Fitting a small binder to GlcNAc-PI de-N-acetylase

How does a small protein grip a surface where nonpolar side chains lie among charges and exposed backbone? Covering the greasy parts is favorable, but any polar group buried along the way gives up water and needs a new partner. That is the problem posed by this site on GlcNAc-PI de-N-acetylase from the Patescibacteria group, a patch made of helices and a short loop. The structures and binding effects described here are inferred by computation, not observed in experiments.

Target sequence: MSTIACVFAHPDDEAFGPGGTLAKLARDHEIHIICCTDGDVHNNGLKNVRDKELLASAKILGVKQVHFLKFIDGALSNALYHKLADNLKTRLDKIEPEIIITFDPNGVSGHLDHIAVTSAVNFLFPKLNYVQKIMYFCLKDAERSQISDYFVYMPPGKPKEEVDEIVEISSVWDIKVSAMQAHVSQASDCDWILSIQSKLPKEEWFLVRSKR

Starting design, a 63-residue minibinder: SIKETVNELIKLVKKATSDDWTEEDRKLLEKLHQQAIDYAKELGYKGFNVKYISDDEYEIILK

The two are predicted to dock like this:
């Protein structure tokens, strides 16, 4: 049974993005999540509240363990970049995953935390002998076209011909939905994203980078 | 009420980390989430969020 590490920026990334893929892979793989930030950009008073929602979501998806790095949401910058990479390496060396799942290098939505996380993973990849493959979760063009811009830069979605792997998730769709709904503090975003995703083919799309 | 529904939703999410989580619990979570959304829509909103004050105290924000 191979081990997979998912390296994400915020609580909810795991479910809102590739939750179906995680639920499928958890049947035959040991899944770990490394969540880089606390998800509390406005400091709602309790950093661990989002942690508990993530732990519930992870359990619903069949994830073995969640690792919290506790960087501040919205603050992954050049000043913290080396520290992020060092903390990631420490956790990855203990997990020794064969596969890493993270974000499209464009950040999916363009969120700078996503871009920083993926950049740190890309820096580490040639240095981690146990990792054979990265899967980069990407946004479908059909999904992106239904989203109004809310960041200064929001990249286009991927057309199907640019995507390396497509995971069919019909059999686990209900599990993905439940994992998303565990993020009760994000319920309006959950409902909004489901209103788009439920009308599209039940697929999650990835770019792939393999060791040479 | 929306408050009663959201109270039950939060309790169920807290149960999800336990060893006794079941498929029936997962189906109930989905149902309660939809009921809370439906209630918010009946009140003229698009949905709701939960804003936690502490582990045991929260506000419902209608959106």
């Amino acid at each position: 049974m191979s081990t997979i590490a998912c390296v994400f920026a915020h609580p909810d990334d795991e479910a809102f993005g590739p939750g179906g893929t995680l639920a499928k892979l958890a049947r035959d793989h040991e899944i770990h999540i490394i969540c880089c930030t606390d998800g509390d950009v406005h400091n709602n008073g309790l950093k661990n509240v989002r942690d508990k929602e993530l732990l519930a979501s992870a359990k619903i998806l069949g994830v073995k363990q969640v690792h919290f790095l506790k960087f501040i949401d919205g603050a992954l910058s050049n000043a913290l970049y080396h520290k992020l990479a060092d903390n990631l390496k420490t956790r990855l060396d203990k997990i020794e995953p064969e596969i890493i799942i993270t974000f499209d290098p464009n950040g999916v939505s363009g969120h700078l935390d996503h871009i920083a996380v993926t950049s740190a993973v890309n820096f580490l990849f040639p240095k981690l002998n146990y990792v054979q493959k990265i899967m980069y979760f990407c946004l479908k063009d059909a999904e992106r076209s239904q989203i109004s811009d809310y960041f200064v830069y929001m990249p286009p979605g991927k057309p199907k011909e640019e995507v390396d792997e497509i995971v069919e998730i019909s059999s686990v769709w209900d599990i993905k939905v439940s994992a998303m709904q565990a993020h009760v503090s994000q319920a309006s975003d959950c409902d909004w994203i489901l209103s788009i995703q439920s009308k599209l083919p039940k697929e999650e799309w990835f770019l792939v980078r393999s060791k040479r | 009420s929306i408050k009663e529904t959201v109270n039950e939703l939060i309790k169920l999410v807290k149960k999800a980390t336990s060893d006794d989580w079941t498929e029936e619990d997962r189906k109930l979570l989905e149902k309660l989430h939809q009921q809370a959304i439906d209630y918010a829509k009946e009140l003229g909103y698009k949905g709701f969020n939960v804003k936690y004050i502490s582990d045991d105290e929260y506000e419902i924000i209608l959106k």

The binder meets the target mainly through two helices and a strand. Each step makes a change or two in the best design so far, called the parent, and is judged against it.

Step 1 is N49S, on the binder's strand. The asparagine rests against target S185 and Q186 and hydrogen bonds to the backbone of A187 and S188, as well as to the S188 side chain. Applied to the parent, N49S is predicted to be roughly binding-neutral. Serine only grazes target S188, while contacts shift elsewhere. The asparagine's hydrogen bonds may be worth little more than the water they displace. The starting design remains the parent.

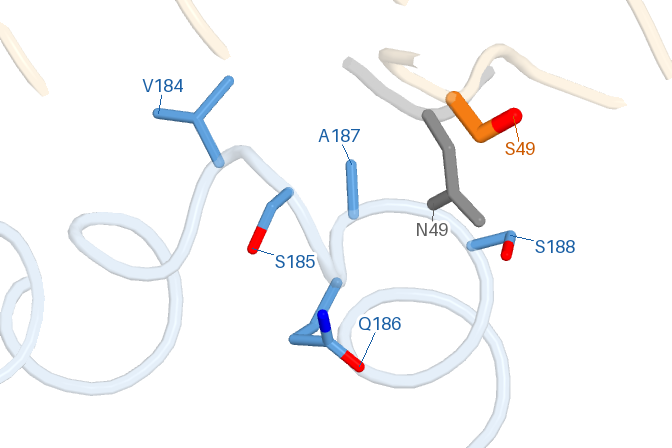
N49S beside target V184 through S188, with the old side chain in gray, the new one in orange and target residues in blue. The close-ups each come from a single predicted structure, whose polar contacts are dashed; the description keeps to bonds found in a majority of the models.

Step 2 pairs two strand changes, N49L/Y52N. Binder N49 holds the target backbone as just described, and binder Y52 leans on target V49. Modelled binding shows a large loss relative to the parent. The variant cannot be placed reliably on the target, so there are no new contacts to read. Leucine may suit the polar backbone poorly, or the tyrosine ring may be missed, but the two effects cannot be separated.

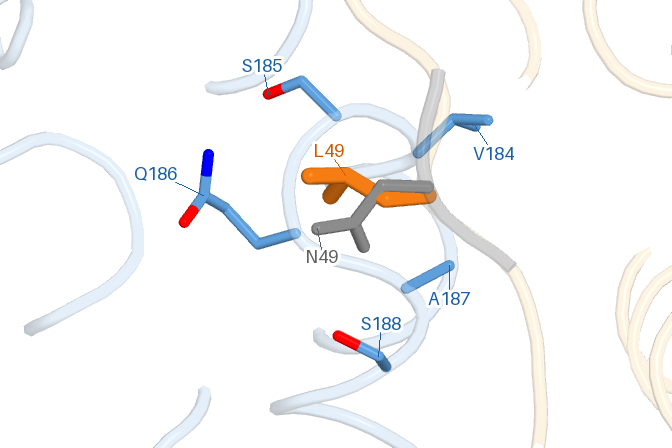
N49L near target V184 through S188, with the variant laid onto the parent's pose.

Step 3 is H33F, in the binder's second helix, where histidine lies against target Q181 and A187. Predicted affinity after this change is sharply reduced. No dependable arrangement of the complex emerges. Phenylalanine keeps a ring but lacks hydrogen-bonding nitrogens, which suggests that this spot needs polarity as well as shape.

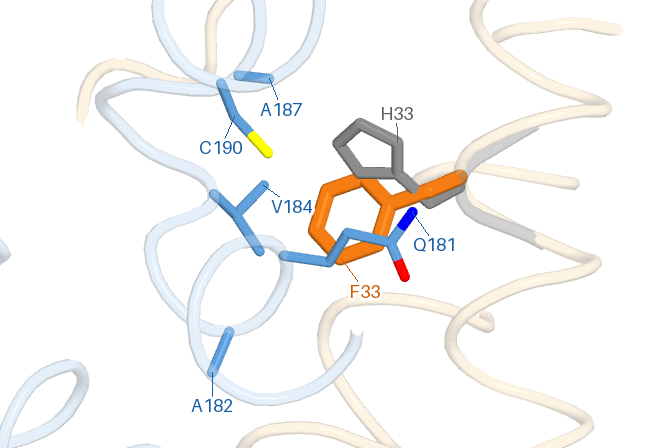
H33F overlaid on the parent's pose, with target Q181, A182, V184, A187 and C190.

Step 4 tries L9D in the first helix, where leucine nestles against target V184. The complex is expected to hold together less tightly than the parent's. Aspartate makes only glancing contact with that valine. The likely cost is lost nonpolar packing, plus a charge placed beside a side chain that cannot pair with it.

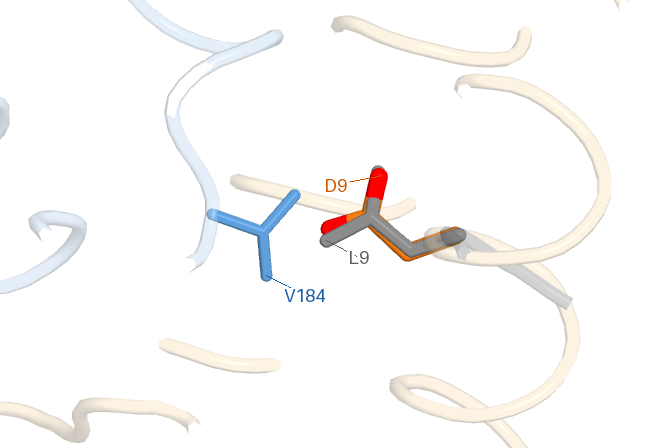
L9D next to target V184.

Step 5 is L29Y, at a second-helix leucine that sits on target S178. According to the prediction, this variant binds far worse than the parent. Its position on the target is uncertain, so any explanation is tentative, but a long, rigid tyrosine may not fit where the binder and target helices meet.

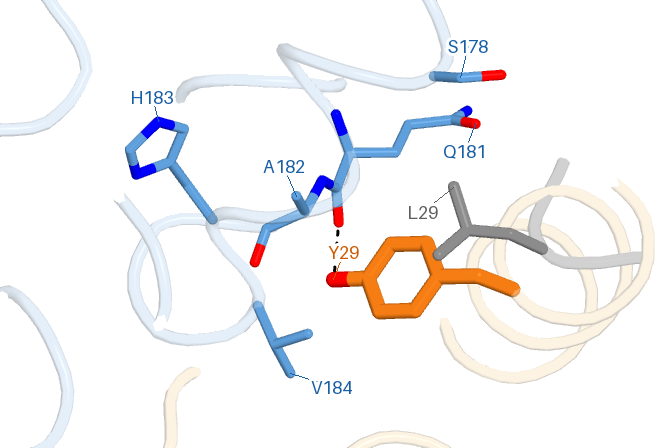
L29Y with target S178 and Q181 through V184.

Step 6 is R26Y, a turn earlier on the same helix. The arginine lies along target D174, I175 and S178, hydrogen bonding to the D174 backbone and to S178. In the model, this change strongly disfavors binding. The variant finds no convincing way to sit on the target. A stiff ring probably cannot follow the path taken by the flexible arginine.

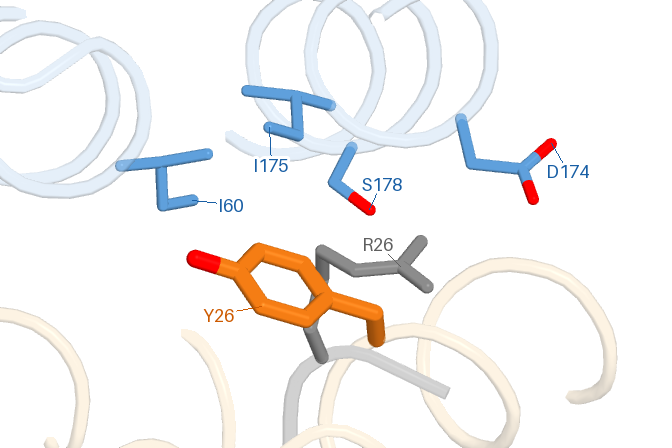
R26Y among target I60, D174, I175 and S178.

Step 7 changes both helices with V13W/H33S. Binder V13 touches target A182, and binder H33 touches target Q181 and A187. The computed result is a large loss of binding relative to the parent, which is still the starting design. The geometry of the complex is unresolved. Tryptophan could crowd a valine-sized space and serine could leave a gap, though neither can be blamed individually.

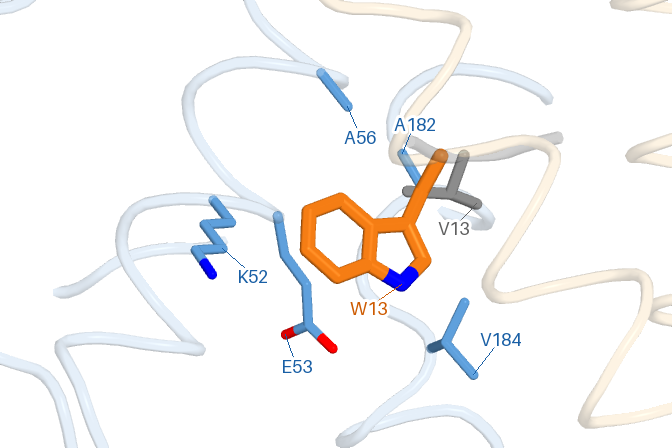
V13W with target K52, E53, A56, A182 and V184.

Step 8 is K51E, a charge reversal at a strand position with no lasting contact with the target. Predicted affinity improves, and the K51E variant becomes the parent. Glutamate has no steady partner on the target either, although binder L29 now reaches target Q181. The contacts do not clearly explain the gain, which might come from longer-range electrostatics or an effect on the binder's own fold.

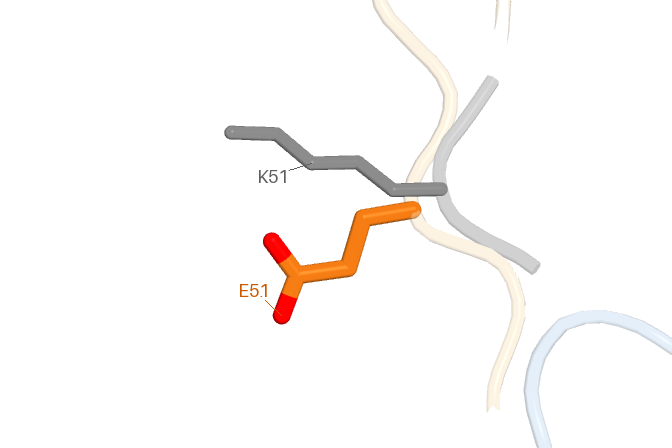
K51E on the binder, with no target residue near enough to draw.

Step 9 is V50Q, next door on the strand, where the binder's valine meets target V184. The modelled complex binds far less tightly than the parent's. No trustworthy placement is found for it. Glutamine is longer and more polar than valine, and probably makes a poor partner for the target's nonpolar side chain.

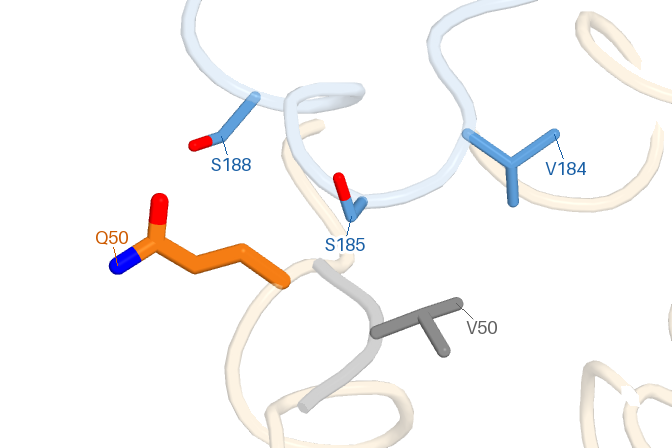
V50Q superimposed on the parent's pose, beside target V184, S185 and S188.

Step 10 returns to R26Y, now with K51E in place. In this parent, the arginine touches target D174 and S178 and hydrogen bonds to both, using the backbone in the case of D174. The prediction has the variant binding much worse than the parent. This time its contacts can be read: tyrosine lies against target I60 and S178 and gives up D174 along with the hydrogen bonds. A new hydrogen bond from binder Y52 to target E53 does not make up the difference. The ring seems a poor fit for the space beside target D174.

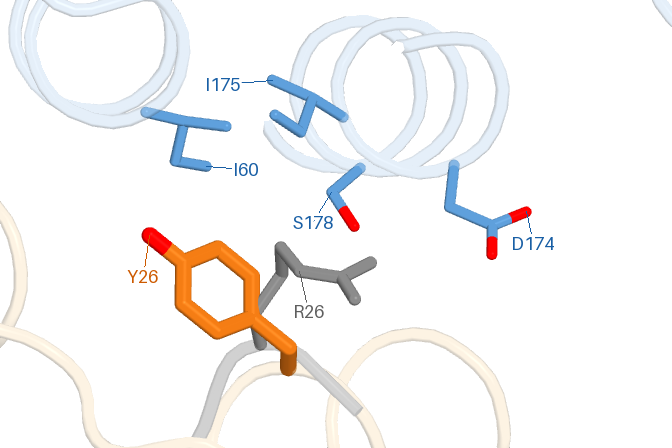
R26Y in the K51E background, with target I60, D174, I175 and S178.

Step 11 is V50S, which puts a small polar residue in place of the valine touching target V184. Applied to the parent, it is predicted to disfavor binding. Serine still touches target V184, and it adds a backbone-to-backbone hydrogen bond there and another bond to the backbone of target S185. Elsewhere, binder L29 and Y52 lose some packing. The loss is milder than with glutamine, but both results suggest that nonpolar contact is worth more here than added polarity.

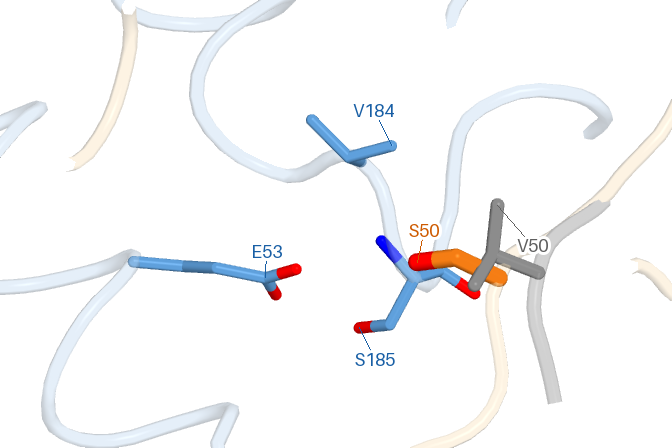
V50S with target E53, V184 and S185.

Step 12 is N49F, replacing the asparagine that hydrogen bonds to the backbone of target A187 and S188. Computed binding falls far below that of the parent. Phenylalanine presses against target S188 and D189 without those bonds. Since serine was tolerated here, the lost bonds alone are an unlikely cause. More plausibly, a bulky hydrophobe shuts water away from polar groups, which would also fit the earlier leucine variant.

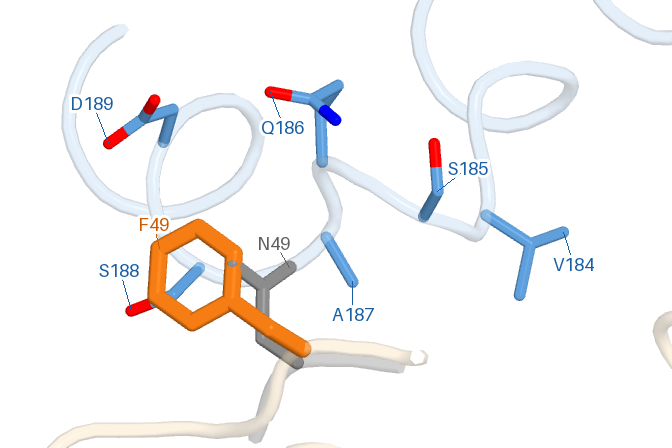
N49F alongside target V184 through D189.

Step 13 combines changes in both helices, T17I/R26T. Binder T17 rests on target L55 and A56, while binder R26 makes its hydrogen bonds at target D174 and S178. Expected affinity improves, and both changes join K51E in the parent. Isoleucine keeps the old contacts and extends to target K52, the new threonine stays against target D174, and binder A16 picks up target I60. Broader nonpolar packing is a plausible reason, though neither change is tested alone. The arginine's hydrogen bonds appear dispensable here, so tyrosine's trouble was more likely its shape or its departure from target D174.

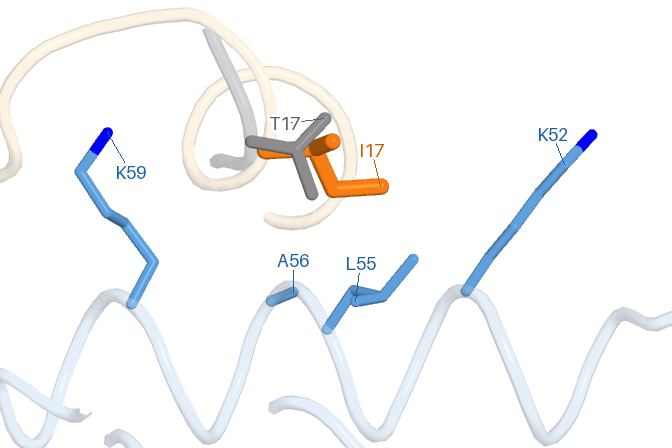
T17I with target K52, L55, A56 and K59.

Step 14 is E30R, in the second helix, where the glutamate sits close to another negative charge, target D174. The resulting complex is predicted to bind more tightly than the parent's, and E30R is carried forward. Arginine forms a salt bridge with target D174 and lies against V177, while some neighboring contacts rearrange. The likely reason is that a repulsion becomes an attraction, with the long side chain adding some packing.

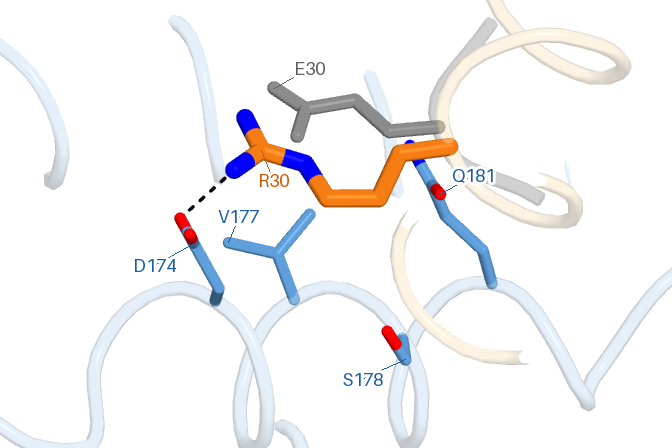
E30R with target D174, V177, S178 and Q181.

Step 15 is I10N, at a first-helix isoleucine that only brushes target V184. According to the prediction, the variant binds far worse than the parent, and it is not kept. Asparagine brushes the same valine, while binder T26 loses target D174 and binder F48 gains a backbone hydrogen bond to target S188. These shifts hardly explain so large a drop. The isoleucine may instead support the binder's own hydrophobic core.

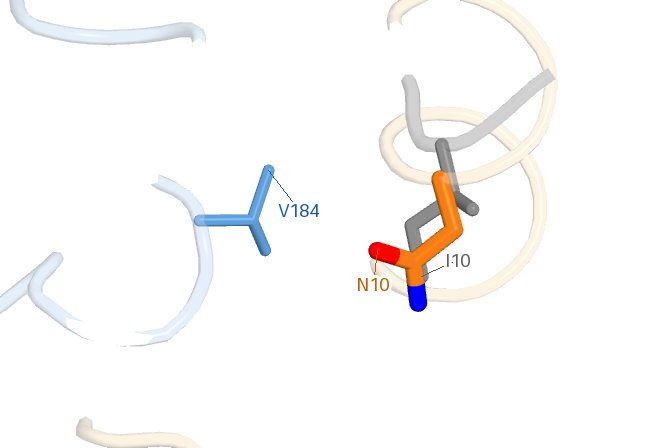
I10N near target V184.

The best design overall is T17I/R26T/E30R/K51E. It is predicted to bind far better than the starting design, and its interface is modelled with confidence.

Final sequence: SIKETVNELIKLVKKAISDDWTEEDTKLLRKLHQQAIDYAKELGYKGFNVEYISDDEYEIILK

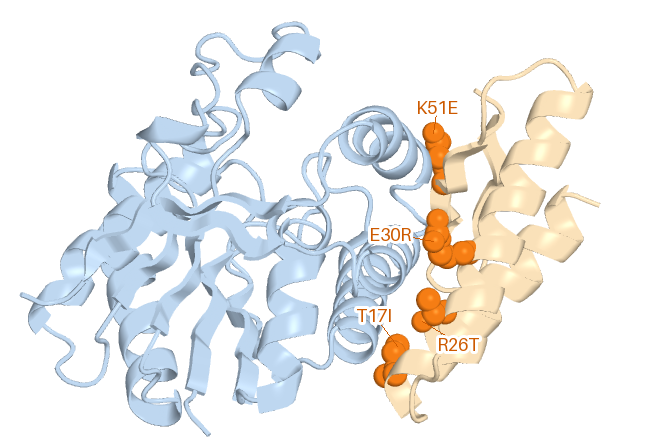
The whole final complex, with the target in pale blue, the binder in pale orange and the side chains that differ from the start as orange spheres.

The predictions favor a binder that covers the target's nonpolar spots with fitted hydrophobic side chains. Binder L9 and V50 meet target V184, and polar replacements at either lose predicted affinity, even when they add hydrogen bonds. Binder V13 covers target A182, while binder A16, I17 and W21 lie along the target helix from K52 to I60. Binder I10 is best left hydrophobic despite its marginal contact.

Around the polar parts of the site, the predictions favor a positive side chain at binder position 30, facing target D174, and histidine at 33, which in the final model touches target Q181 and hydrogen bonds to D191. Binder position 49 suits a small polar residue near target S188, threonine serves at 26 when paired with I17, and glutamate is preferred to lysine at 51 for reasons the contacts leave open. The things to avoid are a negative charge facing target D174, polar side chains on target V184, and bulky aromatic replacements at binder positions 26, 29, 33 and 49.